Scientist: The target is an antibiotic biosynthesis monooxygenase from Tannerellaceae, or possibly one domain of it. Its sequence is: MTSCNGNAQPAEQTETKEAPAPKKEKKTIVCRAVVKDGQQAAFTEVAHKLVEATRQEPGNVSYNLYQSPFDSTMFIFYEEYKDEAAFNAHANSEHFKAFSSAIPDMLAEELNIEQF

Our starting binder is an antibody Fv, with heavy (HC) and light (LC) chains each numbered sequentially: VH: QVQLVQSGAEVKKPGASVKVSCKASGYKFTGYSINWVRQAPGQGLEWIGVINIKLGLIWLDQKFKDRVTITVDKSTSTAYMELSSLRSEDTAVYYCARLDQKPRAMDYWGQGTLVTVSS VL: EIVLTQSPATLSLSPGERATLSCRASESVDFMDFTFLNWFQQKPGQPPKLLIHAGSKLYSGVPSRFSGSGSGTDFTLTISSLEPEDFAVYFCQQDLSDSLTFGGGTKVEIK

Computed backbone of the complex, before any changes:
């Protein structure tokens, strides 16, 4: 959800008095981005900085960005974290905040974010 | 137009809890984070915490971690902040504020809720 | 935690005068070509209102007499010619660190 963009709009709800303790299971995120035509290079530039910084997080297992060979406006982030606590730390990171501030005008639509 | 409307003033005794509501309108509620900030009489602003509603992620300032619960009701576009074990120094105006990403700032604020803690 | 120190605590001026308000951060609030420093105005009995974001960018609807400048750890809010409605308290705020923090405020009052 926040792993690819702090401006993410997930469908999940928050209804708890206190969140359960984070699980010690690997957390996988798939984030799909559609950028405005003509914005692919600008998006990739800021996304590259995010990828490099995220890979330095002690809780990040992997962080990769792919572009569709059939439609250059379509991107996917595939992200793996050691556990939910590691994903939470990523979502509050300086590099995530910088990325989320840079991209709103580049996006053609809201990010689609799935958690596994 | 974006609007955040908070619940009314409260008077509480030490040791009690208070739950302040913040009803949002005029925008997609799940698209923005909601911050909670307080201001003691004649004092500066103090951040309490934030909820990213879409992701269900909550971050609290360390000094509130054990006493604050932040929740939302997406069906009514309402955020809540509950502060427990109240003390006299918790007397303050409590604000909710929407956080946007561009600009990255708390761009719209509720009117404030005065919480008075007295014995 | 990033501590923001504002000076002066009080600035006594007349309408038409220039106001210069300082905010110093305990560590840089610049990261990856973004400045995570905002300025707010607050009048008695009202919530804060956003004036400046990203250190120097004017928020929509804010009069052009307000400007922000600076980078890294040193920031300035300038009001070029004070209007009667500008007598208020001004806060800087950072959103880079794990906890958001505010400066202690500068009260701009009528001399």
């Amino acid at each position: 959800m926040t792993s690819c963009n702090g401006n993410a709009q997930p469908a999940e709800q928050t209804e708890t008095k206190e969140a359960p303790a984070p699980k010690k299971e690997k957390k996988t995120i798939v984030c799909r981005a559609v950028v405005k035509d003509g914005q692919q290079a600008a998006f990739t530039e800021v996304a590259h900085k995010l990828v490099e910084a995220t890979r330095q997080e002690p809780g990040n297992v992997s962080y990769n960005l792919y572009q569709s060979p059939f439609d250059s406006t379509m991107f996917i982030f595939y992200e793996e974290y050691k556990d939910e606590a590691a994903f939470n730390a990523h979502a509050n990171s300086e590099h995530f905040k910088a990325f989320s501030s840079a991209i709103p005008d580049m996006l053609a639509e809201e990010l689609n974010i799935e958690q596994f | 137009q974006v609007q955040l409307v908070q619940s009314g003033a409260e008077v509480k005794k030490p040791g009690a809890s208070v739950k302040v509501s913040c009803k949002a309108s005029g925008y997609k509620f799940t698209g923005y984070s909601i911050n909670w900030v307080r201001q003691a009489p004649g004092q500066g602003l103090e951040w309490i915490g934030v909820i990213n509603i879409k992701l269900g992620l909550i971050w609290l300032d360390q000094k509130f971690k054990d006493r604050v619960t932040i929740t939302v009701d997406k069906s009514t576009s309402t955020a809540y902040m509950e502060l427990s074990s109240l003390r006299s120094e918790d007397t303050a105006v409590y604000y909710c504020a929407r956080l946007d990403q561009k600009p990255r700032a708390m761009d719209y604020w509720g009117q404030g809720t005065l919480v008075t803690v007295s014995s | 935690e990033i501590v923001l120190t504002q000076s002066p605590a009080t600035l006594s001026l007349s309408p038409g005068e220039r106001a210069t308000l300082s905010c110093r951060a305990s560590e840089s609030v610049d990261f990856m070509d973004f400045t995570f420093l905002n300025w707010f105005q607050q009048k008695p009995g009202q919530p804060p209102k956003l004036l400046i974001h990203a250190g120097s960018k004017l928020y929509s609807g804010v009069p052009s007499r307000f400007s922000g400048s600076g980078s890294g750890t040193d920031f300035t809010l300038t009001i070029s010619s004070l209007e009667p409605e500008d007598f208020a308290v001004y806060f800087c705020q950072q959103d880079l660190s794990d906890s958001l923090t505010f400066g202690g405020g500068t009260k701009v009052e009528i001399k």

Where does it sit?

Colleague: Mainly on the target's helical stretch from Phe87 to Asp105, with salt bridges out to Lys49 and Glu110. Binder residues carry HC or LC; the rest are the target's. All structures and effects on binding here are computed from a model's view of the interface, not measured.

Scientist: For the first trial, does HC N52D + LC F31L give better affinity than the starting design?

Colleague: No, predicted affinity is poorer. In CDR-L1, LC Phe31 rests against Glu94 and His95, whereas leucine trades His95 for Ala98. HC Asn52 in CDR-H2 has no steady contact, and aspartate only grazes Thr2. Either change could be responsible.

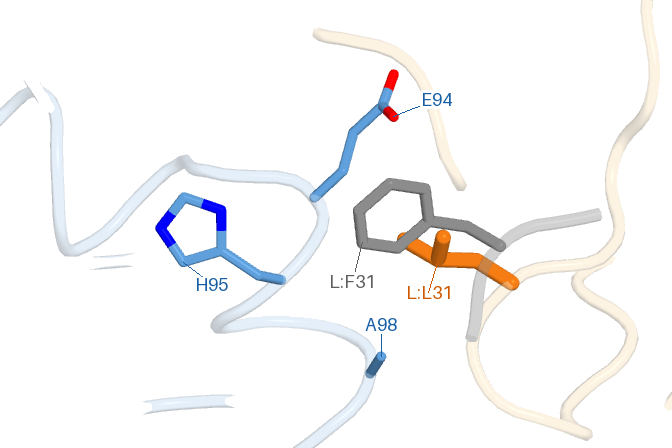
LC F31L near Glu94, His95 and Ala98, with the old side chain gray, the new one orange and target residues blue. These views use one predicted model apiece and draw its polar contacts as dashes; the text follows the consensus of the predictions, so the two can differ.

Scientist: Does the HC W59V + LC F34Y variant outperform the running best?

Colleague: No, it is predicted to underperform badly. HC Trp59 hydrogen-bonds to Asn88 and covers Ala91 and Asn92, while LC Phe34 meets Ser101 and Ala102. The variant has no reliable placement. Valine probably cannot replace such a broad ring, though the added tyrosine hydroxyl may also matter.

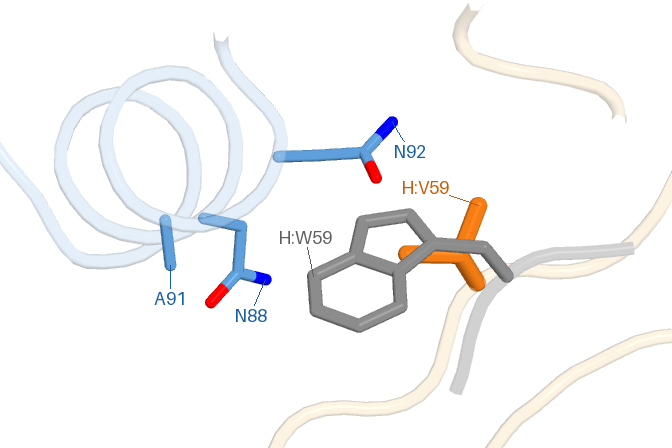
HC W59V near Asn88, Ala91 and Asn92.

Scientist: How does HC K102L + LC F34K affect the bound state?

Colleague: It is strongly destabilised in the prediction, with no dependable pose. HC Lys102 in CDR-H3 lies along Pro104 and forms a salt bridge with Asp105, which leucine cannot do. Lysine at LC 34 also brings charge to an uncharged contact.

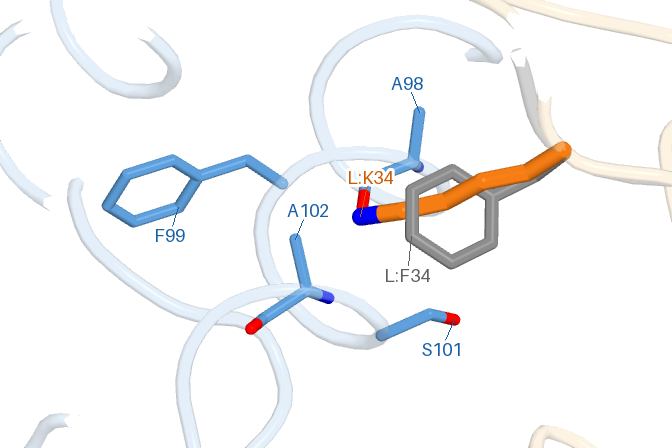
LC F34K laid onto the earlier pose, near Ala98, Phe99, Ser101 and Ala102.

Scientist: Does HC Q101M + LC L96K push affinity up or down?

Colleague: Up, by a large predicted margin, so both changes carry forward. HC Met101 touches Ser100 as glutamine did. In CDR-L3, LC Lys96 keeps leucine's contact with Glu94 and adds a salt bridge to it, but loses a backbone hydrogen bond to Lys97. The pose shifts: HC Ile58 gains a backbone hydrogen bond to Asn88, and HC Trp59 moves from Ala91 to Ala89. Charge pairing is a plausible cause, but neither change is isolated.

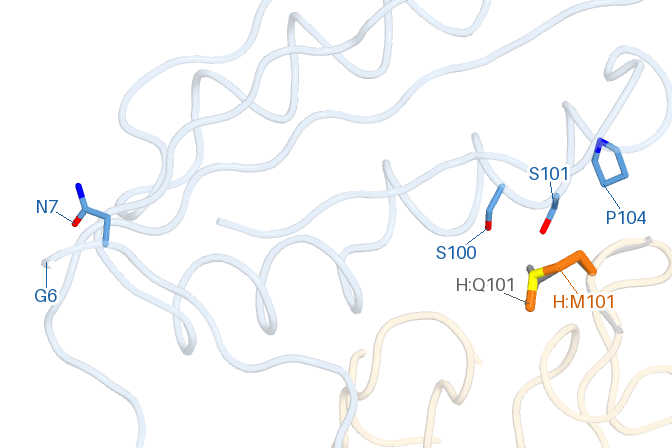
HC Q101M near Gly6, Asn7, Ser100, Ser101 and Pro104.

Scientist: Does HC L55Y + LC F36R improve on the running best's affinity?

Colleague: No, predicted affinity is far poorer, and the pose is uncertain. HC Leu55 sits on strand residue Ile113, with a backbone hydrogen bond to Gln115. LC Phe36 lies against Lys97 and Ala98. Tyrosine might crowd the strand, and arginine might repel Lys97.

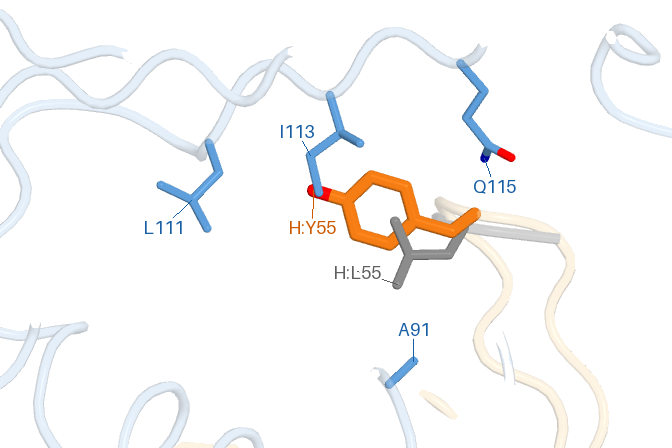
HC L55Y laid onto the earlier pose, near Ala91, Leu111, Ile113 and Gln115.

Scientist: Does LC F31V outperform the running best?

Colleague: No, it underperforms in the model. Like leucine earlier, valine touches Glu94 and Ala98 but misses His95. The pose shifts, loosening CDR-H2's hold on Asn88 and Ala89. This single change suggests the ring's reach matters.

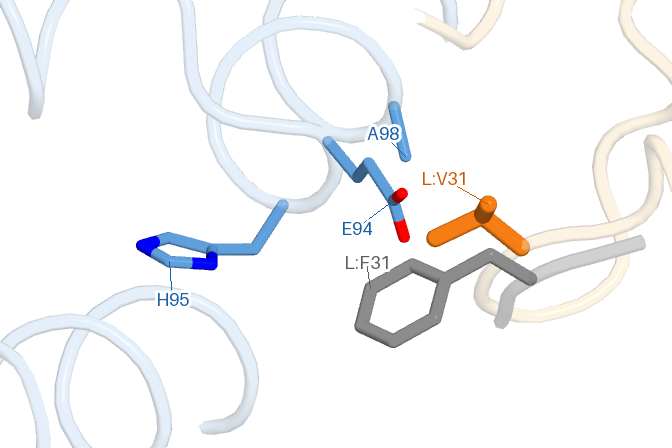
LC F31V near Glu94, His95 and Ala98.

Scientist: What is the impact of LC M32F + LC K96L on the bound state?

Colleague: It is predicted to be greatly destabilised, with no trustworthy pose. Restoring leucine removes the Glu94 salt bridge. Flexible LC Met32 fits against Lys49 and His95, where a rigid ring may sit poorly. The starting design tolerates LC Leu96, so the lost bridge may not explain everything.

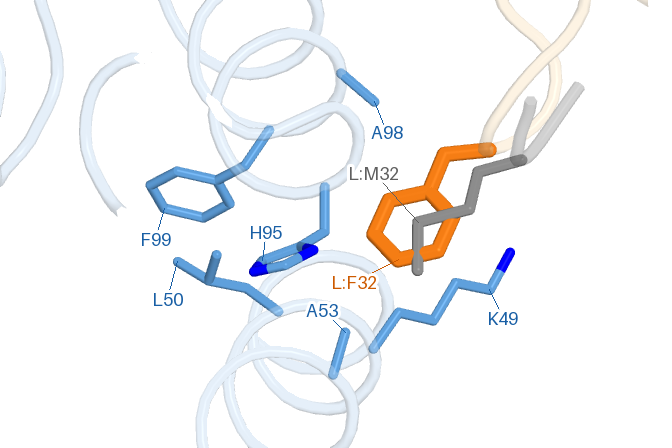
LC M32F near Lys49, Leu50, Ala53, His95, Ala98 and Phe99.

Scientist: Which way does HC K102H + LC F31N move affinity?

Colleague: Sharply down, by prediction. HC His102 hydrogen-bonds to Asp105 and the Ser101 backbone but gives up the salt bridge. LC Asn31 hydrogen-bonds to Glu94 and loses His95. CDR-H2 also loses contacts with Phe87, Asn88 and Ala89. The new hydrogen bonds apparently cannot replace charge pairing and packing.

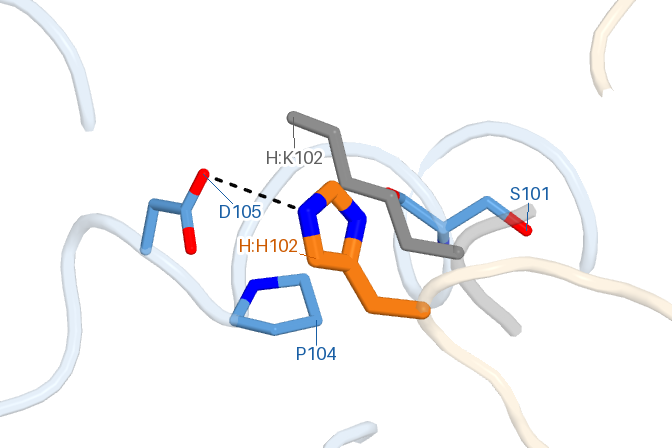
HC K102H near Ser101, Pro104 and Asp105.

Scientist: Does LC F36M give better affinity?

Colleague: No, computed affinity is poorer. LC Phe36 covers Lys97 and Ala98, while methionine touches Glu94 and Lys97. The pose shifts, and CDR-H2 again loses those contacts. A flat ring may brace this helix better than a flexible chain.

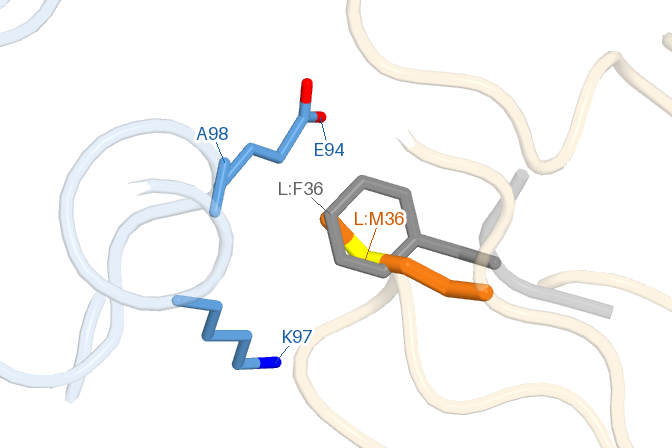
LC F36M near Glu94, Lys97 and Ala98.

Scientist: Would HC R104W outperform the running best?

Colleague: No, it is expected to underperform. HC Arg104 touches Ser101 and Lys97, despite the latter's like charge. Tryptophan removes that pairing and adds Ser100, but the pose shifts, separating HC Leu55 from Ile113 and LC Met32 from His95. Those losses may outweigh the local gain.

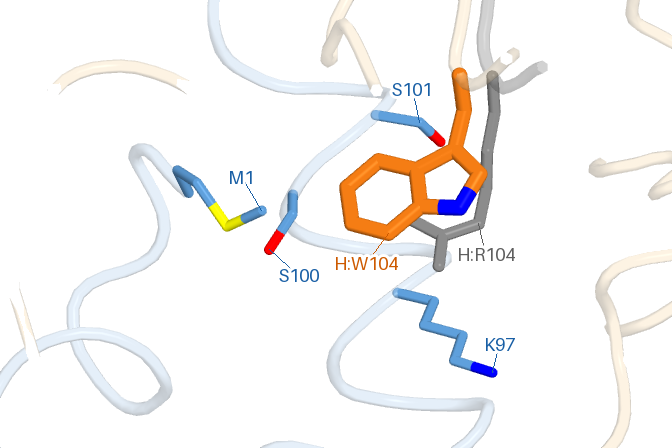
HC R104W near Met1, Lys97, Ser100 and Ser101.

Scientist: What does LC K96E do to the bound state?

Colleague: It strongly destabilises the modelled complex, leaving no credible pose. An acid replaces Glu94's salt-bridge partner, so attraction presumably becomes repulsion.

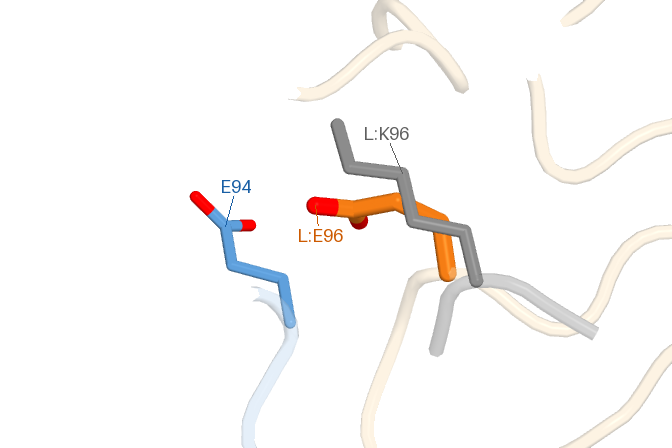
LC K96E near Glu94.

Scientist: Does HC K54F send affinity up or down?

Colleague: Up in the prediction, and it joins the running best. In CDR-H2, HC Lys54 hydrogen-bonds to the Leu111 backbone, whereas phenylalanine lies against Ile113. Covering that hydrophobic side chain seems worth more, even though LC Met32 loses His95.

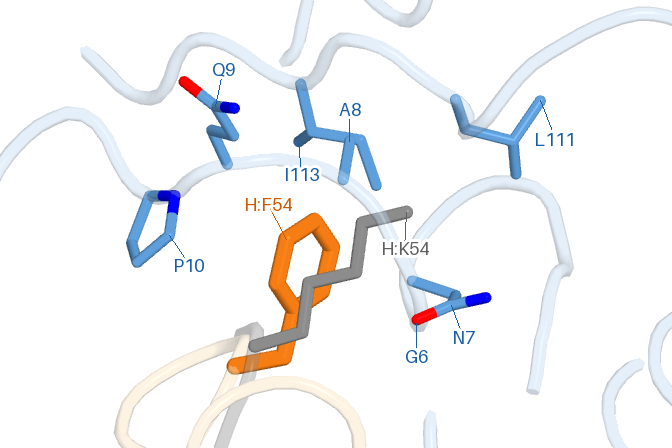
HC K54F near Gly6, Asn7, Ala8, Gln9, Pro10, Leu111 and Ile113.

Scientist: Does HC I58V + LC S97G give better affinity?

Colleague: Yes, predicted affinity is better, and both are kept. Each position retains its backbone hydrogen bond, HC 58 to Asn88 and LC 97 to Lys97. The pose shifts, and LC Asp98 gains a backbone hydrogen bond to Asn92. Smaller side chains may let the loops settle, but the contacts don't show which change helps.

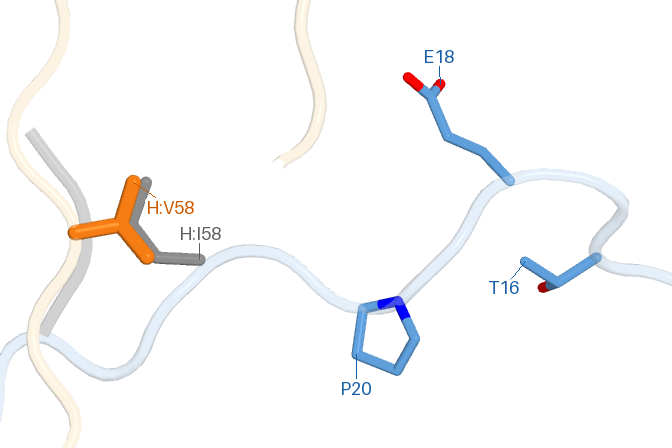
HC I58V near Thr16, Glu18 and Pro20.

Scientist: Does HC F54L + HC L57G outperform the running best?

Colleague: No, it falls far behind in the model. HC Leu54 scarcely reaches Ile113, where phenylalanine was in contact. HC Leu57 covers Phe87 and Asn88, but glycine only brushes Asn88. The pose shifts, probably because both changes remove hydrophobic bulk.

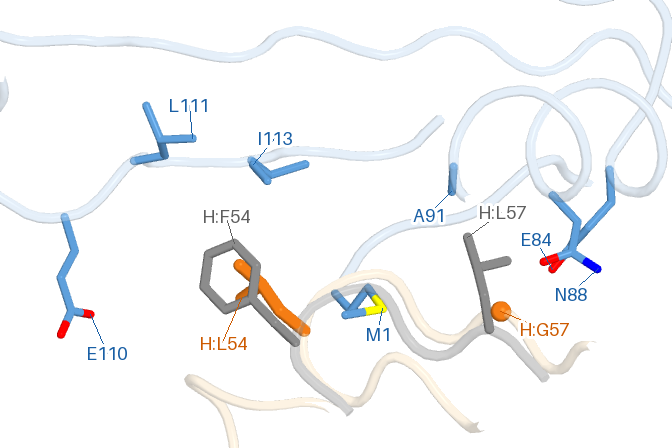
HC F54L + HC L57G near Met1, Glu84, Asn88, Ala91, Glu110, Leu111 and Ile113.

Scientist: How would you characterise the effect of LC F31D + LC F36M on the bound state?

Colleague: It is heavily destabilised in the prediction, with no reliable placement. Together the two rings cover Glu94, His95, Lys97 and Ala98. Methionine alone was already unfavourable, and aspartate beside Glu94 probably adds repulsion.

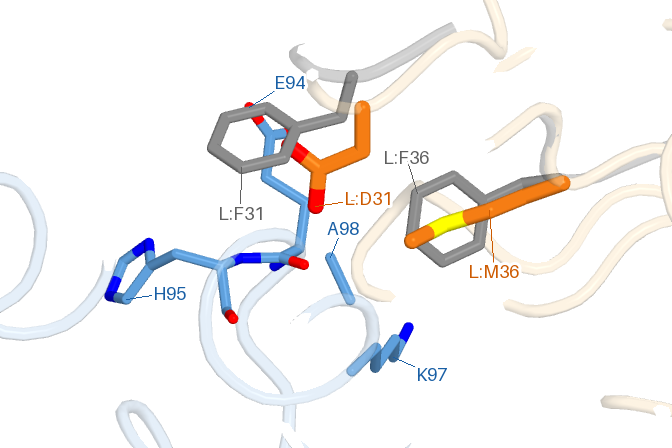
LC F31D + LC F36M laid onto the earlier pose, near Glu94, His95, Lys97 and Ala98.

Scientist: Which design is best overall?

Colleague: The one carrying HC K54F + HC I58V + HC Q101M + LC L96K + LC S97G. It has a confidently modelled interface and is predicted to bind far better than the start: VH: QVQLVQSGAEVKKPGASVKVSCKASGYKFTGYSINWVRQAPGQGLEWIGVINIFLGLVWLDQKFKDRVTITVDKSTSTAYMELSSLRSEDTAVYYCARLDMKPRAMDYWGQGTLVTVSS VL: EIVLTQSPATLSLSPGERATLSCRASESVDFMDFTFLNWFQQKPGQPPKLLIHAGSKLYSGVPSRFSGSGSGTDFTLTISSLEPEDFAVYFCQQDKGDSLTFGGGTKVEIK

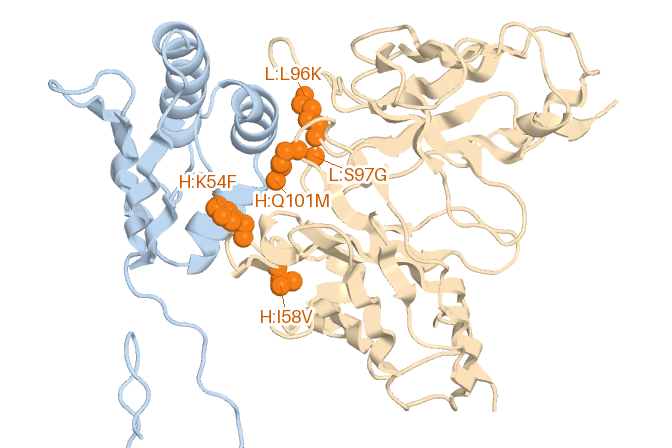
The whole final complex, with the target pale blue, the binder pale orange and side chains that differ from the start as orange spheres.

Scientist: So what does this target want from a binder?

Colleague: The predictions favour substantial hydrophobic side chains in CDR-H2: HC Phe54, Leu55 and Leu57 over Ile113 and Phe87, with HC Trp59 along Asn88, Ala89 and Asn92. They favour phenylalanine at LC 31 and 36 against the helix from Glu94 to Ala98. Lysine suits HC 102, opposite Asp105, and LC 96, beside Glu94, although the final model shows that pair touching without a salt bridge. HC 58 and LC 97 bond through their backbones, and small side chains suffice there.

The predictions disfavour acids facing Glu94, shrinking the hydrophobic contacts, and tryptophan in place of HC Arg104. Keeping HC 55, 57, 59 and 102 and LC 32 and 34 unchanged also looks safer, though that evidence comes only from paired changes.